# Mutations in a minibinder against a RelE/ParE family toxin

Target sequence: MVQRKLRLKVLPTAISDLKEIASYIAINSPKYAKIEVDRIIAFLRKIPTHPLKGKSFFYKNIEAHQLIFKHYLIIYKIDDGFIIILTIHHTARLIANHPNLDDNA

Starting binder sequence: DRRRALIDFYFAVLRLLMPPDDDPESRRAYVMAFRSLSDALAETGDEENAGELREALRRARGRPGFYRRLRRERRRAERRYRRRARR

Predicted complex (target, then binder):
């Protein structure tokens, strides 16, 4: 049970993932790229208030959590008072690039 | 304009990042994003904002309260950038 507010930490890899998402959208609509980034960021800010909402899973003996927001899979871990955002992937691209992901569900 | 989308992206990321002054990993992520913003502004020819952000980063290095100092300078750069983007 989390009894104090956890702090949000966004790793450089997750910043790079966000950049790739924004760049992809901006090909056709720079305006919607900004809107979508703002929506993803707003969602990330809510995670510390309900840190156990994400589905737990283990990867190489590291416990992580996953949440889906729209078409984005957000993977984070909880460590030393932080919610650490590890990666942000578009779910359609994740499934296409990692076929075993469905097997682990 | 993809270059402007990148600048908007880094402004948004810097608003998201709220690292404690004593967390080296959070400081590193903030500094990297701040420098990336300066570089993106320079790529569009906005040398005033790019230069101001580089100088702000240099002045804030190793000082307490550097997040507040950099946040203020980012906000000033954002206001100047938005005025110019209307052209």
């Amino acid at each position: 049970m989390v009894q104090r507010k956890l702090r949000l930490k966004v790793l450089p890899t997750a910043i790079s993932d966000l950049k790739e998402i924004a760049s992809y959208i901006a090909i056709n609509s720079p305006k919607y790229a900004k809107i979508e980034v703002d929506r993803i960021i707003a969602f990330l800010r809510k995670i510390p208030t309900h840190p156990l909402k994400g589905k737990s899973f283990f990867y190489k003996n590291i416990e992580a959590h996953q949440l889906i927001f729209k078409h984005y899979l957000i993977i984070y871990k909880i460590d030393d008072g932080f919610i650490i955002i590890l990666t942000i992937h578009h779910t359609a691209r994740l499934i296409a690039n990692h076929p075993n992901l469905d097997d682990n569900a | 304009d993809r270059r402007r989308a990148l600048i908007d992206f880094y402004f948004a990321v810097l608003r998201l990042l709220m690292p404690p002054d004593d967390d080296p990993e959070s400081r590193r992520a903030y500094v990297m994003a701040f420098r990336s913003l300066s570089d993106a502004l320079a790529e569009t020819g906005d040398e005033e904002n790019a230069g101001e952000l580089r100088e702000a980063l240099r002045r804030a290095r190793g000082r307490p309260g550097f997040y507040r100092r950099l946040r203020r300078e980012r906000r000033r750069a954002e206001r100047r950038y938005r005025r110019r983007a209307r052209r």

The target is a type II toxin-antitoxin system RelE/ParE family toxin from Pedobacter glucosidilyticus. The site spans a strand, Arg7 to Val10, and a helical surface where nonpolar Ile15, Leu18, Val37 and Ile41 lie among charged Lys19, Lys34, Asp38 and Arg45. The 87-residue binder meets it mainly through its first helix, the following loop and its second helix.

Nothing here has been measured: all structures and effects on binding are computed predictions. Each mutant is built on and compared with the reference, the best design so far. Mutations always refer to the binder.

## p.Pro20Gln + p.Ala60Ser

The mutant p.Pro20Gln + p.Ala60Ser is predicted to be advantageous and becomes the reference. In the binder's loop, Pro20 only rests against target Arg7, whereas Gln20 hydrogen-bonds to it and reaches target Phe82. Position 60, in the third helix, stays off the interface. The polar amide is a plausible source of the gain, though it is not tested alone.

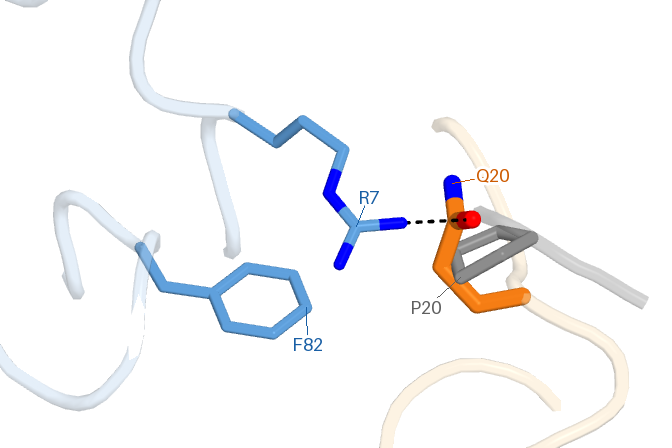
The p.Pro20Gln mutation beside target Arg7 and Phe82, with the old side chain gray, the new one orange and target residues blue. Here and below, any dashes link polar atoms that lie close in one sampled model; the text counts only contacts that most of the models share.

## p.Asp1Asn + p.Glu25Arg

Combining p.Asp1Asn with p.Glu25Arg is predicted to be severely damaging, and the reference stands. The binder can no longer be placed reliably. Its terminal Asp1 only grazes target Pro30, but Glu25, in the second helix, forms a salt bridge with target Lys9 and touches Leu11. Arginine would turn that attraction into repulsion, making it the likelier culprit.

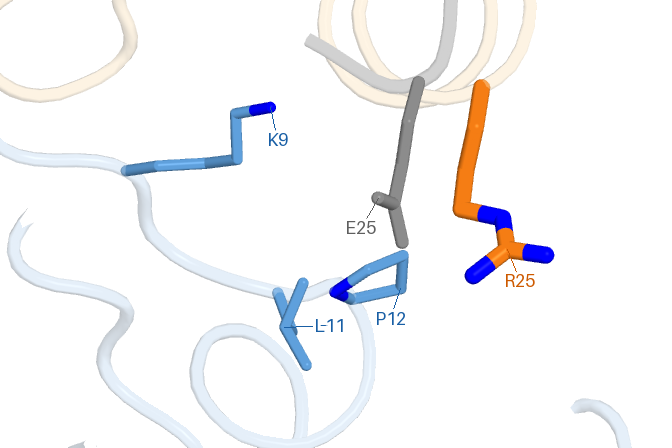
The p.Glu25Arg mutation with target Lys9, Leu11 and Pro12.

## p.Leu6Arg + p.Gln20Glu

The pair p.Leu6Arg + p.Gln20Glu is far inferior by the score and is dropped. Binder Glu20 forms a salt bridge with target Arg7, but Arg6 loses the contact that leucine makes with target Lys19, and binder Phe9 parts from target Ile15. A positive charge beside the lysine may unsettle the first helix more than the bridge can repay.

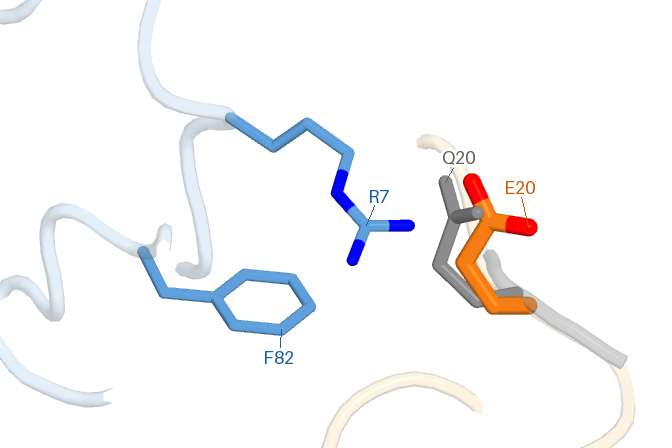
The p.Gln20Glu mutation with target Arg7 and Phe82.

## p.Asp8Glu + p.Val13Thr

Together, p.Asp8Glu and p.Val13Thr are predicted to diminish binding sharply and are discarded. No dependable arrangement of the complex emerges. In the reference, binder Asp8 lies against target Lys34 and binder Val13 against target Ile15. Threonine matches valine in shape but brings a hydroxyl to a nonpolar contact, a possible cost that cannot be separated from lengthening the acid.

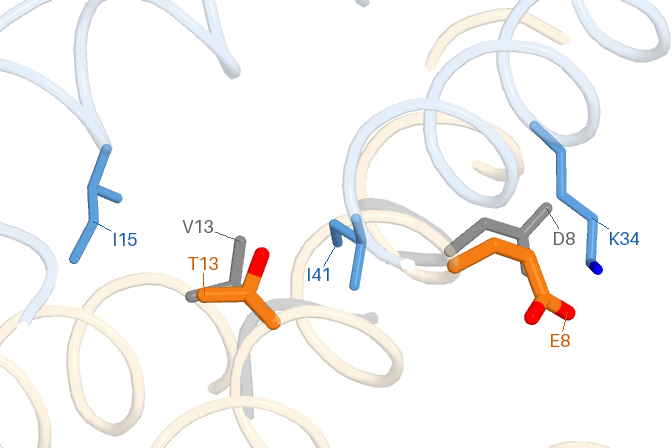
The p.Asp8Glu and p.Val13Thr mutations with target Ile15, Lys34 and Ile41.

## p.Arg2Leu + p.Arg15Asn

The mutant p.Arg2Leu + p.Arg15Asn is predicted to be very harmful and is not kept. Its position on the target becomes uncertain. Binder Arg2 had covered target Ala26 and Ile27, while binder Arg15 formed a salt bridge with target Asp38. Short, neutral asparagine cannot reproduce that bridge and is poorly suited to helices, although either mutation could be responsible.

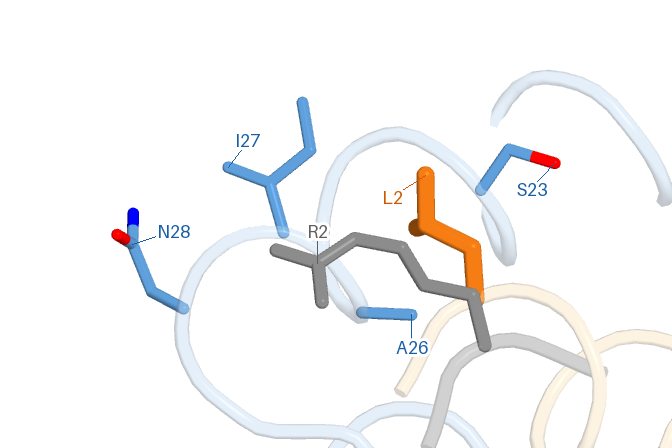
The p.Arg2Leu mutation with target Ser23, Ala26, Ile27 and Asn28.

## p.Ile7Val + p.Asp8His + p.Met18Glu

The combination p.Ile7Val + p.Asp8His + p.Met18Glu is predicted to boost binding and becomes the reference. Binder His8 keeps the contact with target Lys34 and adds hydrogen bonds to its backbone and to target Asp38. Histidine can donate to an acid that aspartate would repel, which may explain the gain. Positions 7 and 18 make no lasting contact, but indirect effects remain possible. The improvement comes despite binder Gln20 losing its hydrogen bond and its contact with target Phe82, and binder Leu17 leaving target Val10.

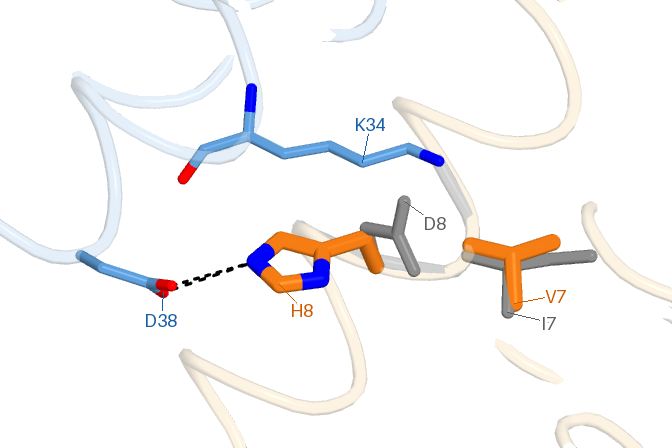
The p.Ile7Val and p.Asp8His mutations with target Lys34 and Asp38.

## p.Ala5Pro + p.Arg15Gln

By the score, p.Ala5Pro + p.Arg15Gln is inferior, so the reference is unchanged. Binder Pro5 adds target Ala26 to alanine's contact with Pro30, and Gln15 preserves a hydrogen bond to the backbone of target Arg45. However, binder Arg2 leaves target Ala26, and His8 loses its bond to the target backbone. Proline may distort the start of the helix.

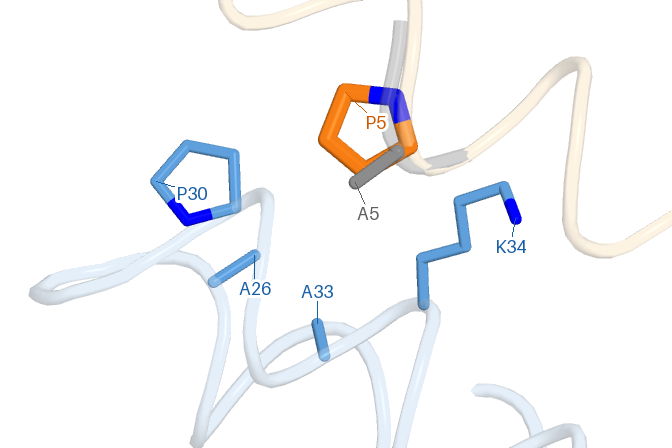
The p.Ala5Pro mutation with target Ala26, Pro30, Ala33 and Lys34.

## p.Tyr10Trp + p.Leu16Tyr

Introducing p.Tyr10Trp + p.Leu16Tyr is predicted to be highly damaging, and neither is retained. Both larger side chains reach further: binder Trp10 touches target Ile15 as well as Lys19, and binder Tyr16 adds target Leu8 to Val10, Ile41 and Arg45. Yet binder His8 loses its hydrogen bonds and Leu6 leaves target Lys19. The extra bulk probably shifts the helix.

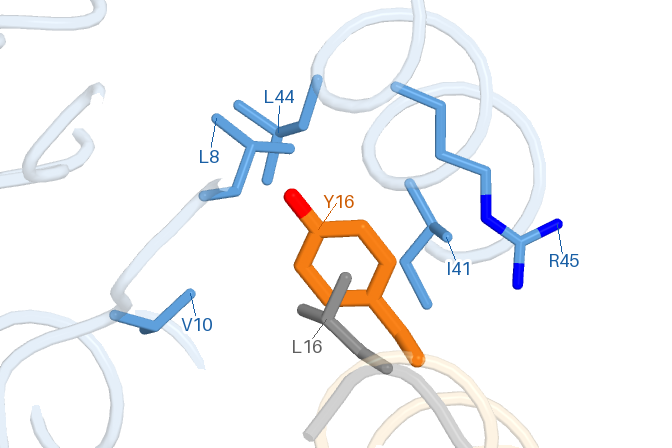
The p.Leu16Tyr mutation with target Leu8, Val10, Ile41, Leu44 and Arg45.

## p.His8Phe + p.Asp22Glu

The mutant p.His8Phe + p.Asp22Glu is predicted to be harmful and is set aside. Binder Phe8 still leans on target Lys34, but its ring cannot supply histidine's hydrogen bonds. In the loop, Glu22 loses the salt bridge that aspartate makes with target Arg7, despite having the same charge. Either loss could matter.

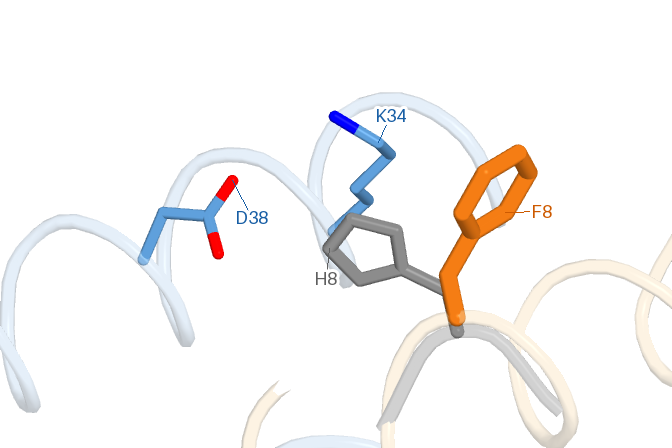
The p.His8Phe mutation with target Lys34 and Asp38.

## p.His8Pro + p.Ser60Ala

With p.His8Pro + p.Ser60Ala, binding is predicted to diminish, and the reference stays. Binder Pro8 gives up the contacts with target Lys34 and Asp38 and places a helix breaker within the first helix. Position 60 touches the target in neither form, so proline is the more probable cause.

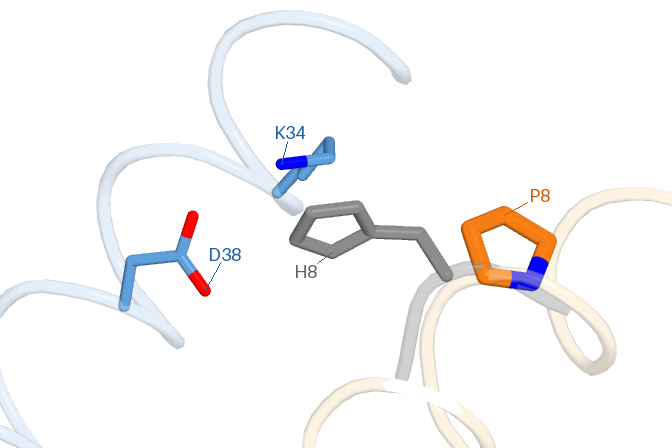
The p.His8Pro mutation with target Lys34 and Asp38.

## p.Tyr10Asp + p.Asp23Glu

The pair p.Tyr10Asp + p.Asp23Glu is inferior by the score and is not adopted. Binder Asp10 fails to replace the tyrosine against target Lys19, despite its complementary charge. Binder Glu23 only brushes target Lys9, where aspartate forms a salt bridge. Reach and geometry appear to matter as well as charge.

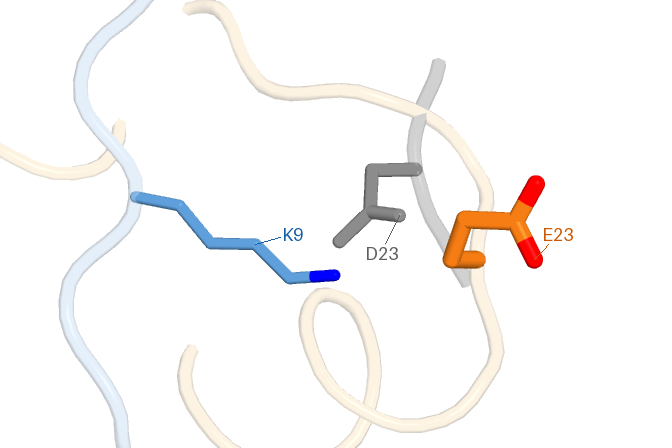
The p.Asp23Glu mutation with target Lys9.

## p.Ser36Gly + p.Tyr67Ser

The mutant p.Ser36Gly + p.Tyr67Ser is predicted to be helpful and becomes the reference. Neither position, in the second and fourth helices respectively, holds a contact with the target before or after. Elsewhere, binder Leu16, Leu17 and Met32 gain target Leu8, Val10 and Pro12, respectively, while binder Glu25 leaves target Lys9. The helices may settle differently, but direct contacts do not explain the result.

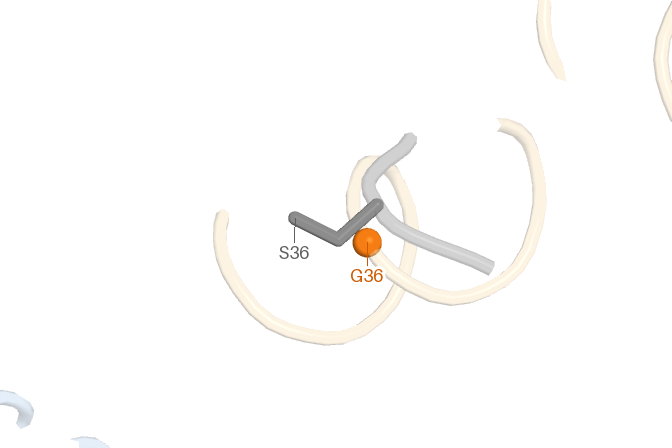
The p.Ser36Gly mutation, with no target residue near enough to be drawn.

## p.Arg2Glu + p.Glu18Phe + p.Gln20Pro

The combination p.Arg2Glu + p.Glu18Phe + p.Gln20Pro is predicted to be damaging and is rejected. Binder Glu2 keeps target Ala26 and adds Ile27, while loop positions 18 and 20 only skim target Arg7 in both designs. These small differences leave the decline unexplained.

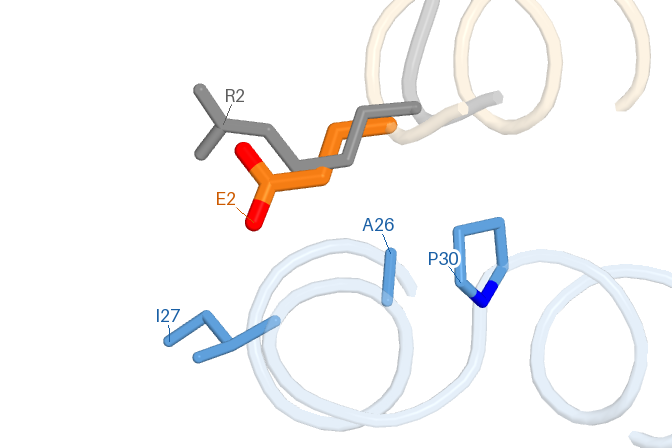
The p.Arg2Glu mutation with target Ala26, Ile27 and Pro30.

## p.Ala5Gly + p.His8Pro + p.Glu18Pro

The mutant p.Ala5Gly + p.His8Pro + p.Glu18Pro is far inferior by the score and goes no further. Binder Gly5 loses target Pro30, and Pro8 touches target Lys34 without bonding to Asp38. Binder Pro18 trades one marginal contact for others, and Arg15 comes close to the like charge of target Lys34. Glycine and proline together probably destabilize the first helix.

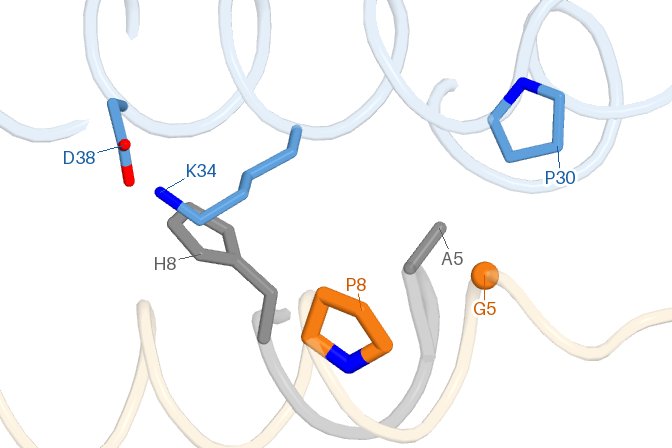
The p.Ala5Gly and p.His8Pro mutations with target Pro30, Lys34 and Asp38.

## p.Arg2Trp + p.Val13Tyr

Pairing p.Arg2Trp with p.Val13Tyr is predicted to diminish binding greatly, so the reference holds. The model finds no convincing placement for this mutant. Binder Arg2 had rested on target Ala26, and Val13 on target Ile15. Tyrosine may be too large for valine's space, though tryptophan could also contribute.

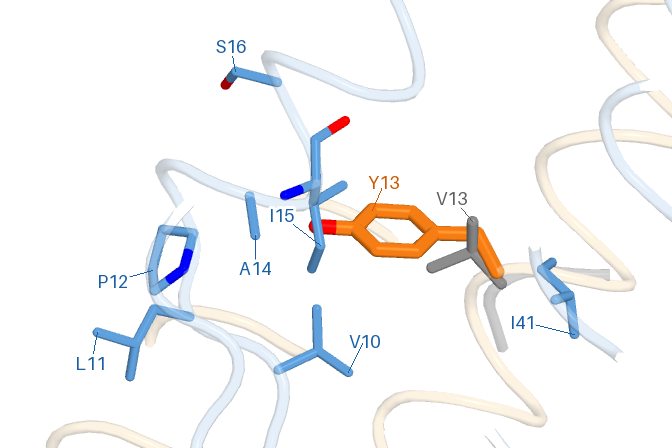
The p.Val13Tyr mutation, overlaid on the reference pose, with target residues including Val10, Pro12, Ile15 and Ile41.

## p.Arg2Ile + p.Leu17Val

The mutant p.Arg2Ile + p.Leu17Val is predicted to be harmful and is not carried forward. Binder Ile2 preserves the contact with target Ala26. Just past the first helix, Val17 keeps target Val10 but loses Ile15, suggesting that it is too short to span both as leucine does.

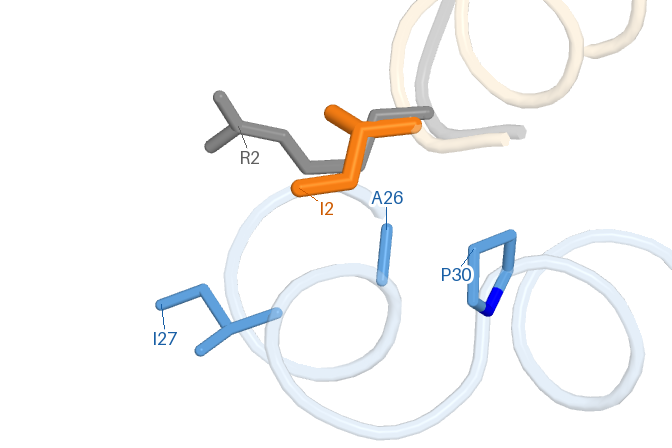
The p.Arg2Ile mutation with target Ala26, Ile27 and Pro30.

## p.Phe9Tyr + p.Leu17Met

By the score, p.Phe9Tyr + p.Leu17Met is inferior, and the reference remains. Binder Tyr9 retains target Leu18, Lys19 and Val37, adds Ala22 and hydrogen-bonds to the Ile15 backbone. However, binder Met17 and Leu16 both lose target Val10, and binder Val13 loses target Ile15. The new bond may come at the expense of nonpolar packing.

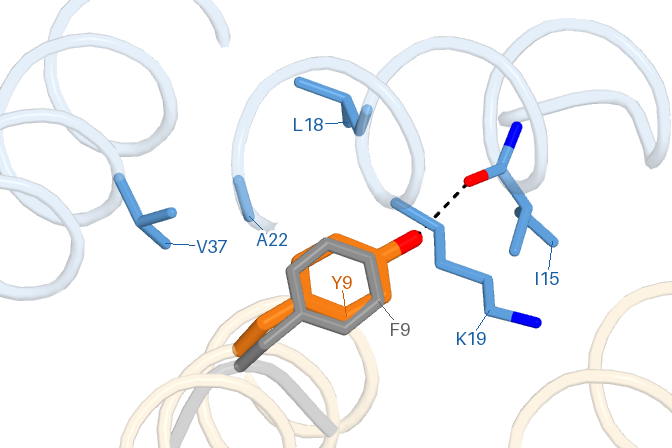
The p.Phe9Tyr mutation with target Ile15, Leu18, Lys19, Ala22 and Val37.

## The final design

The best design carries p.Ile7Val + p.Asp8His + p.Met18Glu + p.Pro20Gln + p.Ser36Gly + p.Ala60Ser + p.Tyr67Ser. It is far superior to the start by the score, and its interface is predicted with confidence.

Final binder sequence: DRRRALVHFYFAVLRLLEPQDDDPESRRAYVMAFRGLSDALAETGDEENAGELREALRRSRGRPGFSRRLRRERRRAERRYRRRARR

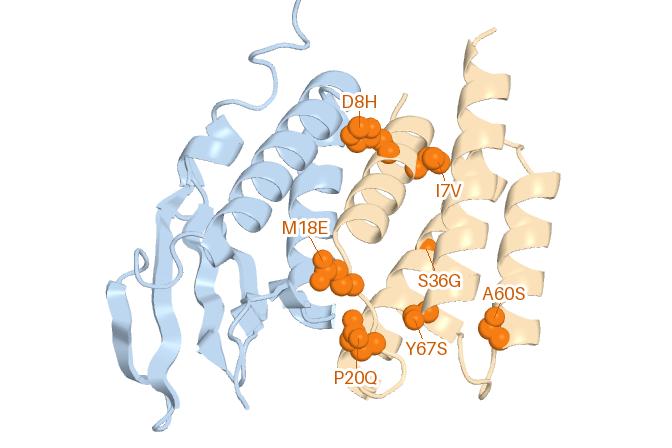
The final complex, with the target pale blue, the binder pale orange and side chains that differ from the start as orange spheres.

## What the target asks of a binder

Because mutations come in groups, preferences at single positions are inferences. The predictions favor an intact first helix with a closely fitted nonpolar face. Binder Phe9 meets target Leu18, Lys19 and Val37; compact Val13 meets target Ile15; and Leu16 and Leu17 cover the patch formed by target Leu8, Val10, Ile15 and Ile41. Binder Leu6 and Tyr10 flank target Lys19, Arg2 and Ala5 rest on target Ala26 and Pro30, and Ala29 and Met32 cover target Pro12.

Around this core, the predictions favor a hydrogen-bond donor, histidine, at binder position 8 facing target Asp38, and short, acidic Asp23 facing target Lys9. They disfavor proline or glycine in the first helix, bulkier residues at binder positions 10, 13 and 16, a polar residue at 13, and positive charges beside target Lys9 or Lys19. An added contact offers no assurance of better predicted binding when it displaces existing ones.